# Designing a nanobody against a stress responsive A/B barrel protein

The target was Stress responsive A/B Barrel Domain-containing protein.

Target sequence: MITHIVFFKLMDRSSRNIEKARDVLLSMSGKIPQLRHLEVGVDVLRSERSYDLALVTKFDSLEDLQAYQAHPVHVDVTKYIASVIESAVAVDYESEI

Starting nanobody, numbered sequentially along the chain: QVQLQESGGGLVQAGGSLRVSCAASGRTSIINEMAWFRQAPGKEREFLAAMDRDGSTNYGDSVRGRFTISRDYAKNSVDLQLDGLRPEDTAVYYCAAGIFDSFNTSPGVYLYWGQGTQVTVSS

In silico complex, binder last:
Amino acid sequence: MITHIVFFKLMDRSSRNIEKARDVLLSMSGKIPQLRHLEVGVDVLRSERSYDLALVTKFDSLEDLQAYQAHPVHVDVTKYIASVIESAVAVDYESEI
Amino acid sequence: QVQLQESGGGLVQAGGSLRVSCAASGRTSIINEMAWFRQAPGKEREFLAAMDRDGSTNYGDSVRGRFTISRDYAKNSVDLQLDGLRPEDTAVYYCAAGIFDSFNTSPGVYLYWGQGTQVTVSS
Repeated sequence: MITHIVFFKLMDRSSRNIEKARDVLLSMSGKIPQLRHLEVGVDVLRSERSYDLALVTKFDSLEDLQAYQAHPVHVDVTKYIASVIESAVAVDYESEI
Repeated sequence: QVQLQESGGGLVQAGGSLRVSCAASGRTSIINEMAWFRQAPGKEREFLAAMDRDGSTNYGDSVRGRFTISRDYAKNSVDLQLDGLRPEDTAVYYCAAGIFDSFNTSPGVYLYWGQGTQVTVSS
């Protein structure tokens, strides 16, 4: 199983904008066959090194991750995310569950 | 807002070489991967090559060994060197950019596109 994690930092870091971005990410729920797990968390610590949002997703394979990335639902979400983020970082790793 | 501008297309004889360049402007800090595609009349866009922010590359099977993607830091461009050109390489060549470094060959993962530059290879 592949775990795909993305941390996002927004240009405008107000609670309203963070919650809207969270809702847009969560809107993928149930719409993408390859997406086995979807979690979106809002940072609660708000330290100097903190990002604003974490996306945690799981897939059966790298092929399924790539299908998810090209899925029209994900593409539309990505268009919104690109309009509001300052930066993003990602980790992709193989996991047993 | 990211804008991409291709340059360097033109007419070349079979067996020749050409270098196409792509300049990015605007909010370029969100770009993590740049790619080249081409589209011949009546065909879908074909993935040619991609380079991520760290300089890692991926090539399409049809062009591996003939085309080379590189970054020109002096011009702030991502270039594609086209060698051993054949008439079937005639197409519009497009630069694309994405906010993820997936090395996915689907055009759909790339959010930003240039207008394209024509490459014509005569026999």

All structures here were computed, and every verdict on binding comes from those predictions rather than from a measurement.

1. Our model suggested that G108R, in the nanobody's CDR3 loop, enhanced recognition of the target. The glycine had only grazed target V75, whereas the arginine rested against target A70, in a helix. Glycine has no side chain, so the gain may have come from giving the loop something to lay on that surface. G108R was kept in the parent, the best design so far, on which each next step was built.

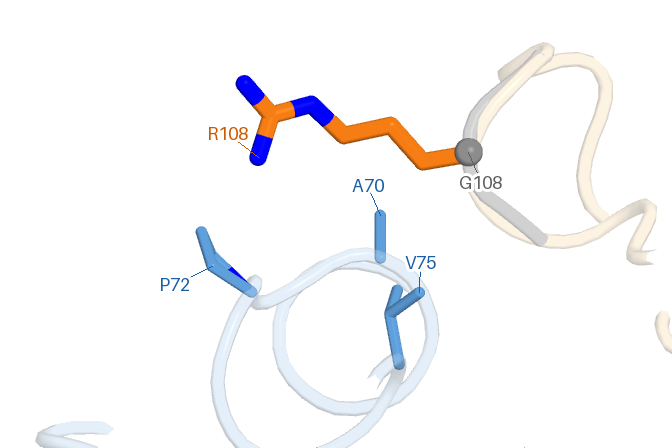
G108R beside target A70, P72 and V75, with the old residue in gray, the new one in orange and the target's residues in blue. These views use one predicted model apiece and draw its polar contacts as dashes; some don't hold up in repeat predictions, and the text doesn't count them.

2. L111M, also in CDR3, was predicted to be unfavorable for binding. Leucine had sat against T78 and K79 on a target helix, and methionine kept T78 but traded K79 for A82. A branched side chain may fit this spot better than a longer, more flexible one. The parent kept L111.

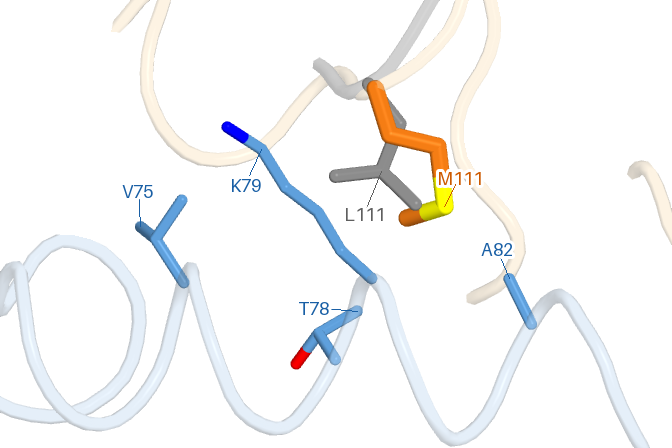
L111M with target V75, T78, K79 and A82.

3. With F100E in CDR3, predicted binding came out stronger than for the parent. Phenylalanine had lain against target F8 and T78. Glutamate instead settled against target Q69, and nanobody S102 gained a hydrogen bond to that same glutamine. A polar arrangement around Q69 was apparently worth more than the aromatic packing it replaced. F100E was carried forward.

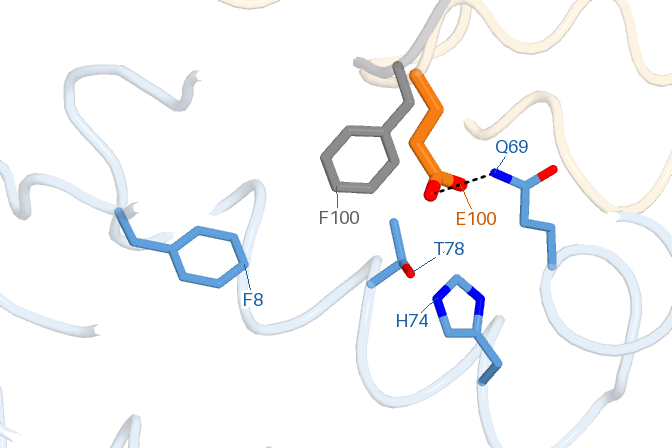
F100E with target F8, Q69, H74 and T78.

4. Let's talk about S102L in CDR3. It made no real difference to modelled binding. Serine's hydrogen bond to target Q69 disappeared, but leucine made contact with target L65 and Q69, and its backbone formed a hydrogen bond to target Q66. The loss and the gains may have roughly cancelled. S102 stayed.

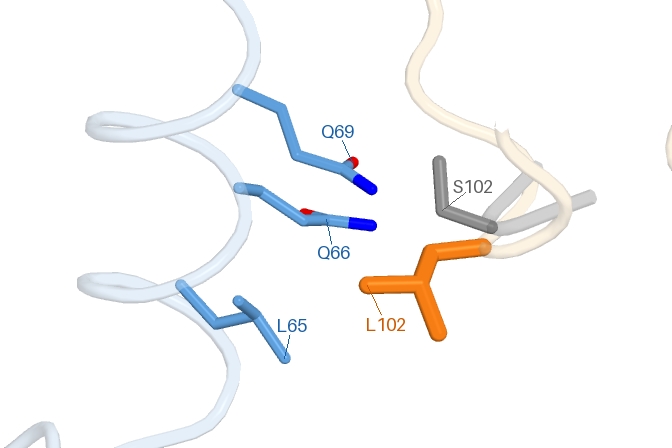
S102L with target L65, Q66 and Q69.

5. Swapping in D101S, in CDR3, gave a nanobody predicted to bind much like the parent. Neither aspartate nor serine had a lasting contact with the target, which fits a position with little to do at the interface of this parent. The change was not kept.

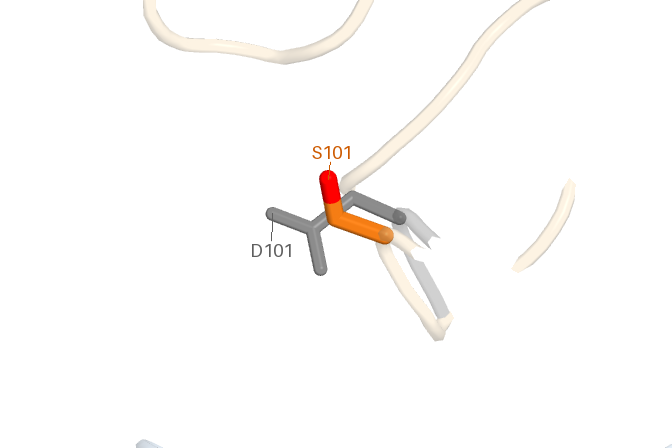
D101S, with no target residue near enough to show.

6. Think of I99F, in CDR3, as a downgrade to predicted binding. Isoleucine had fitted against target T78 and A82. Phenylalanine kept T78, left A82 and reached target F8, I85 and A88. Touching more of a target does not guarantee a better fit, and the ring may have been too bulky to sit on the helix as isoleucine did. The parent retained I99.

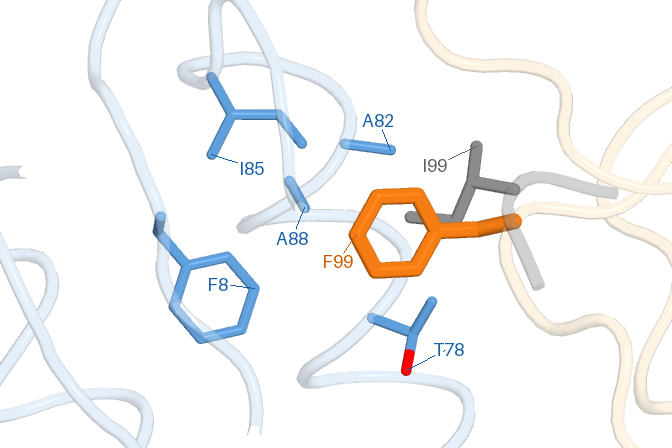
I99F with target F8, T78, A82, I85 and A88.

7. Our model suggested that R27A in CDR1, together with L111F in CDR3, greatly hindered recognition of the target. In the parent, R27 lay against target M11 and hydrogen-bonded to the target backbone at A82 and I85, while L111 rested on target T78 and K79. The variant could not be placed reliably, so its contacts are unknown. Alanine cannot make arginine's side-chain hydrogen bonds, and phenylalanine may have crowded the helix, but this step could not separate the two effects. Both changes were dropped.

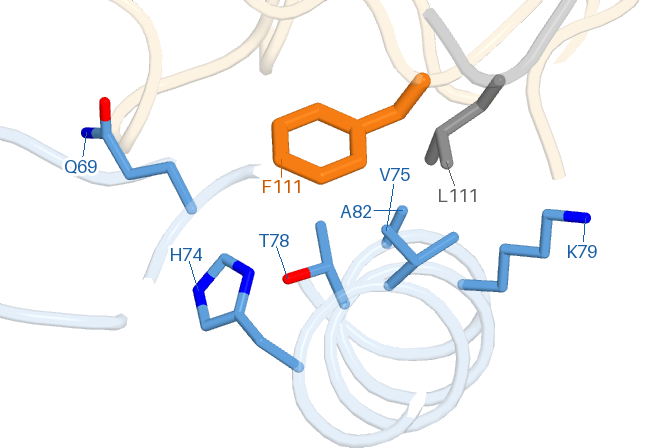
L111F with target Q69, H74, V75, T78, K79 and A82.

8. L111I was neutral for binding in the prediction. Isoleucine met target T78 and K79 just as leucine had. The two side chains are the same size, and both are branched and hydrophobic, which probably made them interchangeable here. The parent was unchanged.

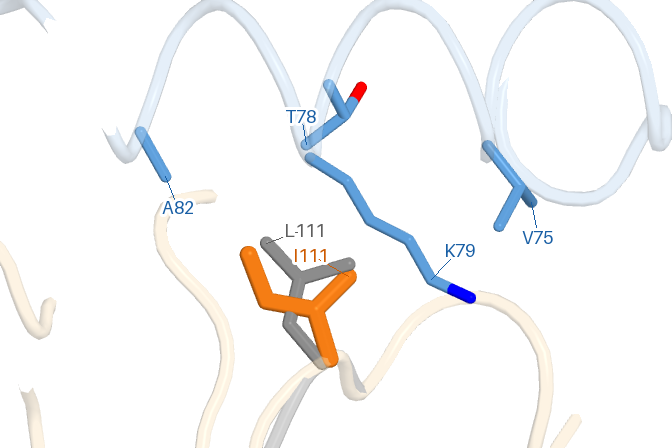
L111I with target V75, T78, K79 and A82.

9. With F103L and V109A, both in CDR3, computed binding came out stronger than for the parent. Position 103 only brushed target Q66 before and after, and alanine at 109 gave up most of valine's contact with target Q69 and A70. The gains lay elsewhere: nanobody S102 now nestled against Q66 and hydrogen-bonded to it through its own backbone. Nanobody D101 also came close to target D92, a pairing of negative charges that would normally repel. The smaller side chains may have let the loop settle differently, though neither change can be credited alone. Both joined the parent.

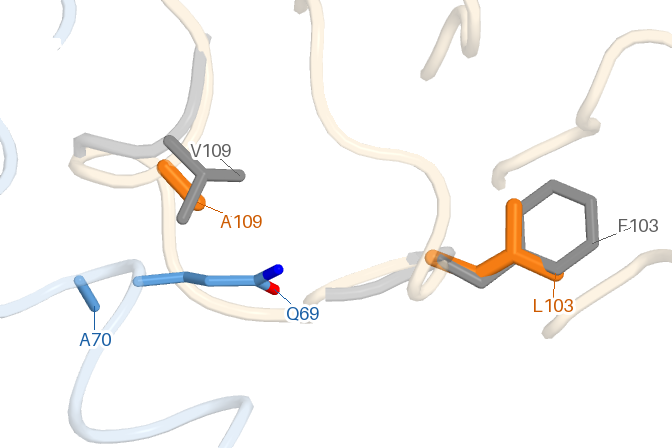
V109A and F103L with target Q69 and A70.

10. Let's talk about R27L and R108N. Together they badly hurt predicted binding. Leucine at 27 only skimmed target I85, losing arginine's contact with target M11 and its hydrogen bonds to the target backbone. Asparagine at 108 still leaned on target A70. The contacts point to position 27 as the likelier cause, although a cost at 108 could not be excluded. Both arginines stayed.

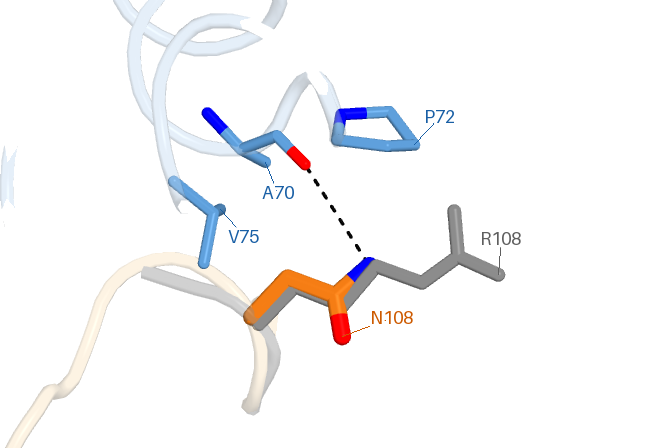
R108N with target A70, P72 and V75.

11. Swapping in L111I, this time on the newer parent, left expected binding about where it was. Here leucine rested only on target T78. Isoleucine added target K79, and nanobody A109 closed up against target A70, yet the extra contact brought no clear benefit. L111 was retained.

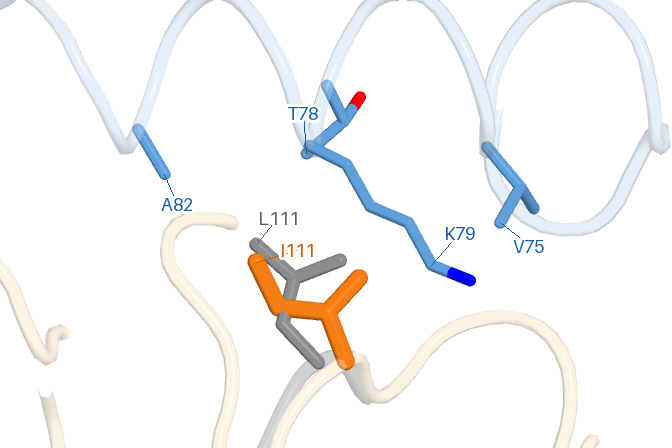
L111I in the newer parent, with target V75, T78, K79 and A82.

12. Think of N104D, in CDR3, as a large downgrade to modelled binding. Asparagine had sat against target Q66 and hydrogen-bonded to its backbone, and with aspartate the model found no dependable binding arrangement. The two are nearly the same shape, but asparagine's amide can donate a hydrogen bond to a backbone carbonyl and aspartate's charged carboxylate cannot. That difference is a plausible cause. The change was discarded.

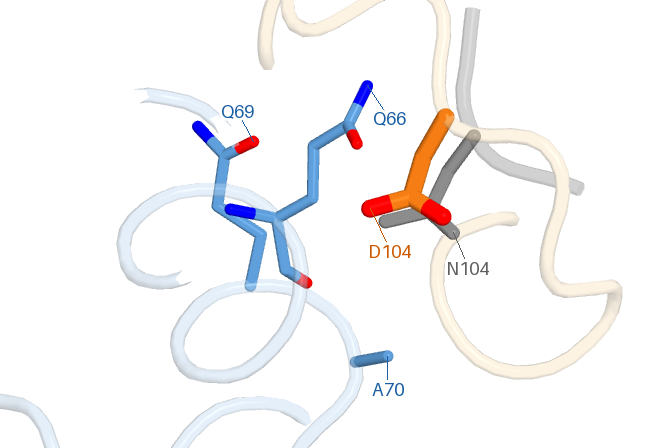
N104D with target Q66, Q69 and A70.

13. Our model suggested that S106G, in CDR3, hindered recognition of the target. Serine had made only glancing contact with target A70, and glycine made none that lasted. Further along the loop, nanobody S102 lost its packing against target Q66. Glycine allows a backbone more freedom, so it may have loosened a useful loop shape. The parent kept S106.

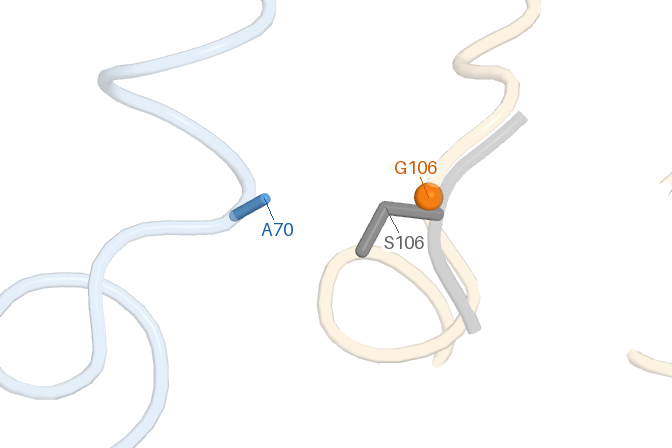
S106G with target A70.

14. D101S, tried again on the current parent, was predicted to be strongly unfavorable for binding. Serine made no lasting target contact, and removing the negative charge near target D92 might have seemed helpful. However, nanobody S102 also lost its packing against target Q66. The aspartate may have supported the loop shape that arose in step 9, though the contacts do not fully explain so large a drop. The same change had been neutral in step 5, so its effect depended on the surrounding sequence. D101 stayed.

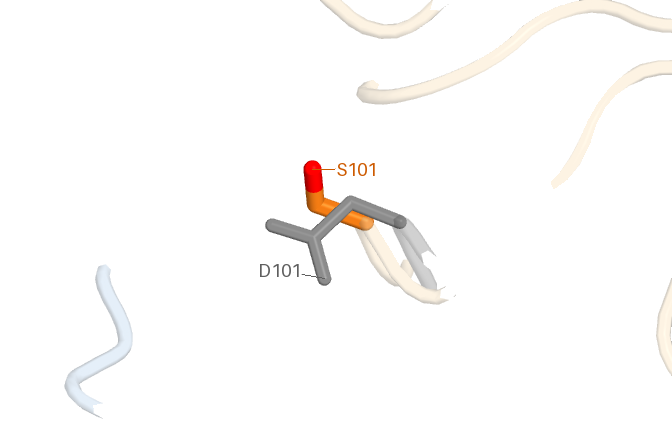
D101S in the newer parent, with no target residue near enough to show.

15. With N32D in CDR1, predicted binding came out weaker than for the parent. Neither residue had a stable contact with the target, but CDR3 was affected: E100 lost a hydrogen bond to target Q69, S102 stopped resting against target Q66, and D101 was no longer near target D92. One possibility is that the added negative charge disturbed the already acidic CDR3 loop. N32 was retained.

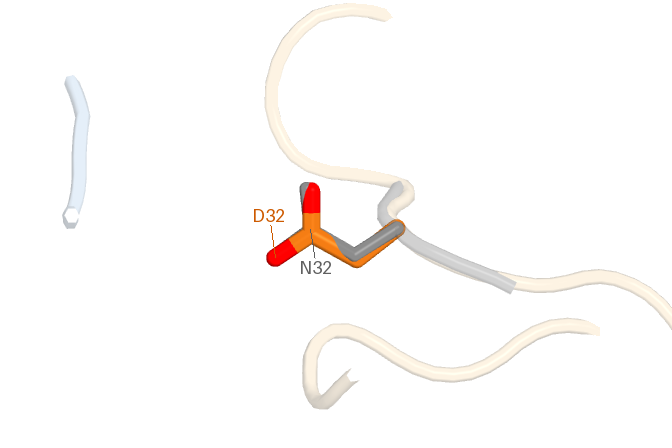
N32D, with no target residue close enough to appear.

16. Let's talk about R27S. It hurt binding in the model. Serine made no lasting contact with the target, so the packing against target M11 and the hydrogen bonds to the backbone of target A82 and I85 were gone. Serine can form hydrogen bonds but was probably too short to reach. This step isolated position 27, supporting the idea that losing arginine contributed in steps 7 and 10. The parent kept R27.

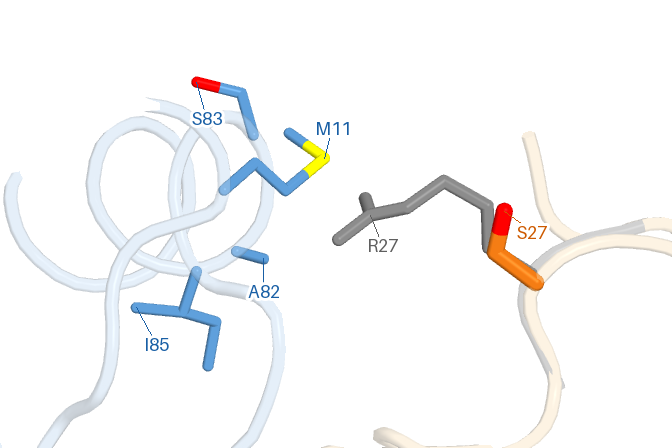
R27S with target M11, A82, S83 and I85.

17. Swapping in S106T and R108Y gave a much weaker predicted binder. Threonine sat more closely against target A70 than serine had, and tyrosine kept arginine's contact with the same residue. Meanwhile, nanobody S102 lost its packing against target Q66. A branched side chain and a rigid ring meeting at A70 may have displaced the loop, or arginine's charge may have mattered. The two changes could not be judged separately, and neither was kept.

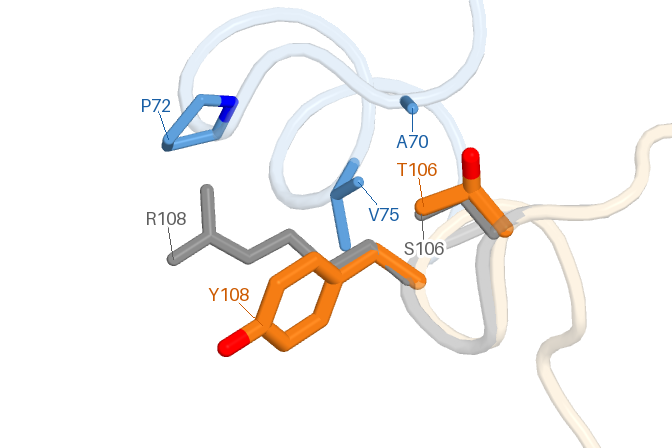
R108Y and S106T with target A70, P72 and V75.

18. Think of N104S as a major downgrade to computed binding. Serine kept neither asparagine's packing against target Q66 nor its hydrogen bond to that residue's backbone. Nanobody S102 also lost its packing there, and a new contact between nanobody E100 and target H74 did not compensate. Together with step 12, this suggests that the position needs both asparagine's reach and its neutral, hydrogen-donating amide. N104 stayed.

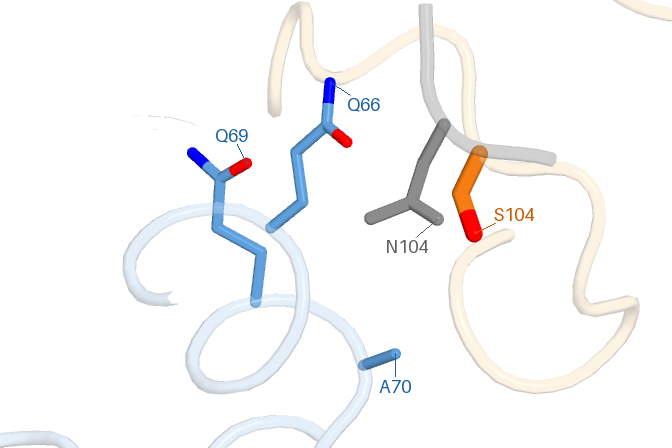
N104S with target Q66, Q69 and A70.

19. Our model suggested that S29R in CDR1, combined with I99N in CDR3, severely hindered recognition of the target. Serine had hardly reached target E86, in a strand, whereas arginine lay against it and hydrogen-bonded to its backbone. Asparagine at 99, however, lost most of isoleucine's contact with target T78 and A82. Putting a polar amide at that hydrophobic contact is the likelier cause, although neither change was tested alone. Both were dropped.

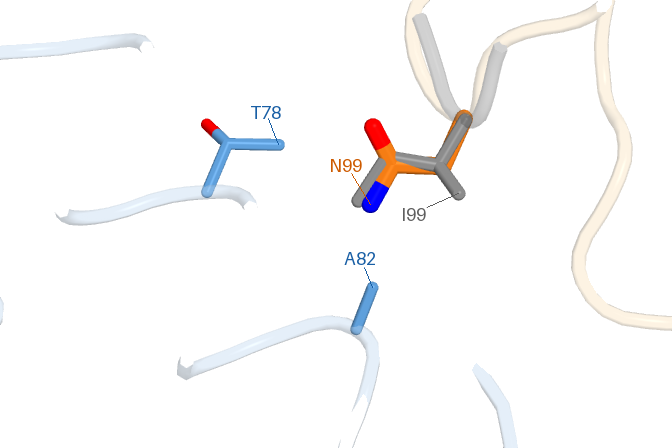
I99N with target T78 and A82.

The best design overall was the one made in step 9, carrying F100E, F103L, G108R and V109A. It was predicted to bind far better than the starting nanobody, and its interface was modelled with confidence.

Final sequence: QVQLQESGGGLVQAGGSLRVSCAASGRTSIINEMAWFRQAPGKEREFLAAMDRDGSTNYGDSVRGRFTISRDYAKNSVDLQLDGLRPEDTAVYYCAAGIEDSLNTSPRAYLYWGQGTQVTVSS

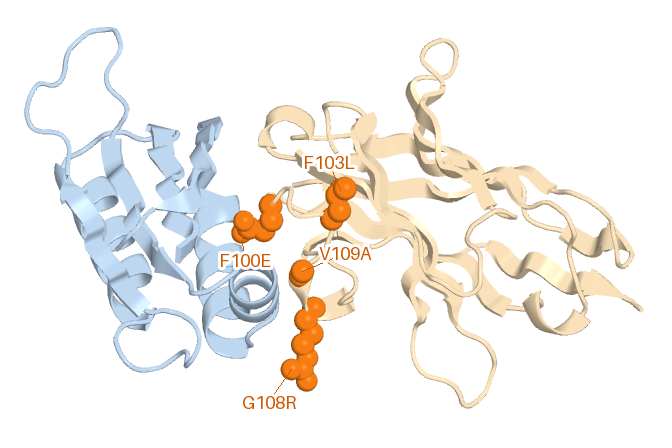
The whole final complex, with the target in pale blue, the nanobody in pale orange and the side chains that differ from the start as orange spheres.

So what does this target want from a binder? Along the target helix bearing T78 and A82, the predictions favor medium-sized, branched hydrophobic side chains: isoleucine at nanobody position 99, and leucine or isoleucine at 111. Nearby, they favor arginine at 27, long enough to lie against target M11 and hydrogen-bond to the backbone of target A82 and I85. Nanobody I30 also rested on I85, but was never varied.

Around target Q66, Q69 and A70, the predictions favor mostly polar partners. Nanobody E100 and S102 hydrogen-bonded to Q69, S102 and N104 held Q66, and R108 covered A70. Leucine was tolerated at 102 in an earlier parent, whereas neither replacement for N104 came close. The predictions also favor the smaller L103 and A109 as a pair, and keeping N32, D101 and S106, which may help shape the nanobody's binding surface despite making little direct contact.

The changes to avoid, by these predictions, are shortening R27, replacing N104 with aspartate or serine, and putting phenylalanine at 99 or methionine at 111. The same goes for aspartate at 32, glycine at 106 and, in the final loop, serine at 101. A polar residue at 99 and a ring at 108 or 111 are also suspect, though each was tried only alongside another change.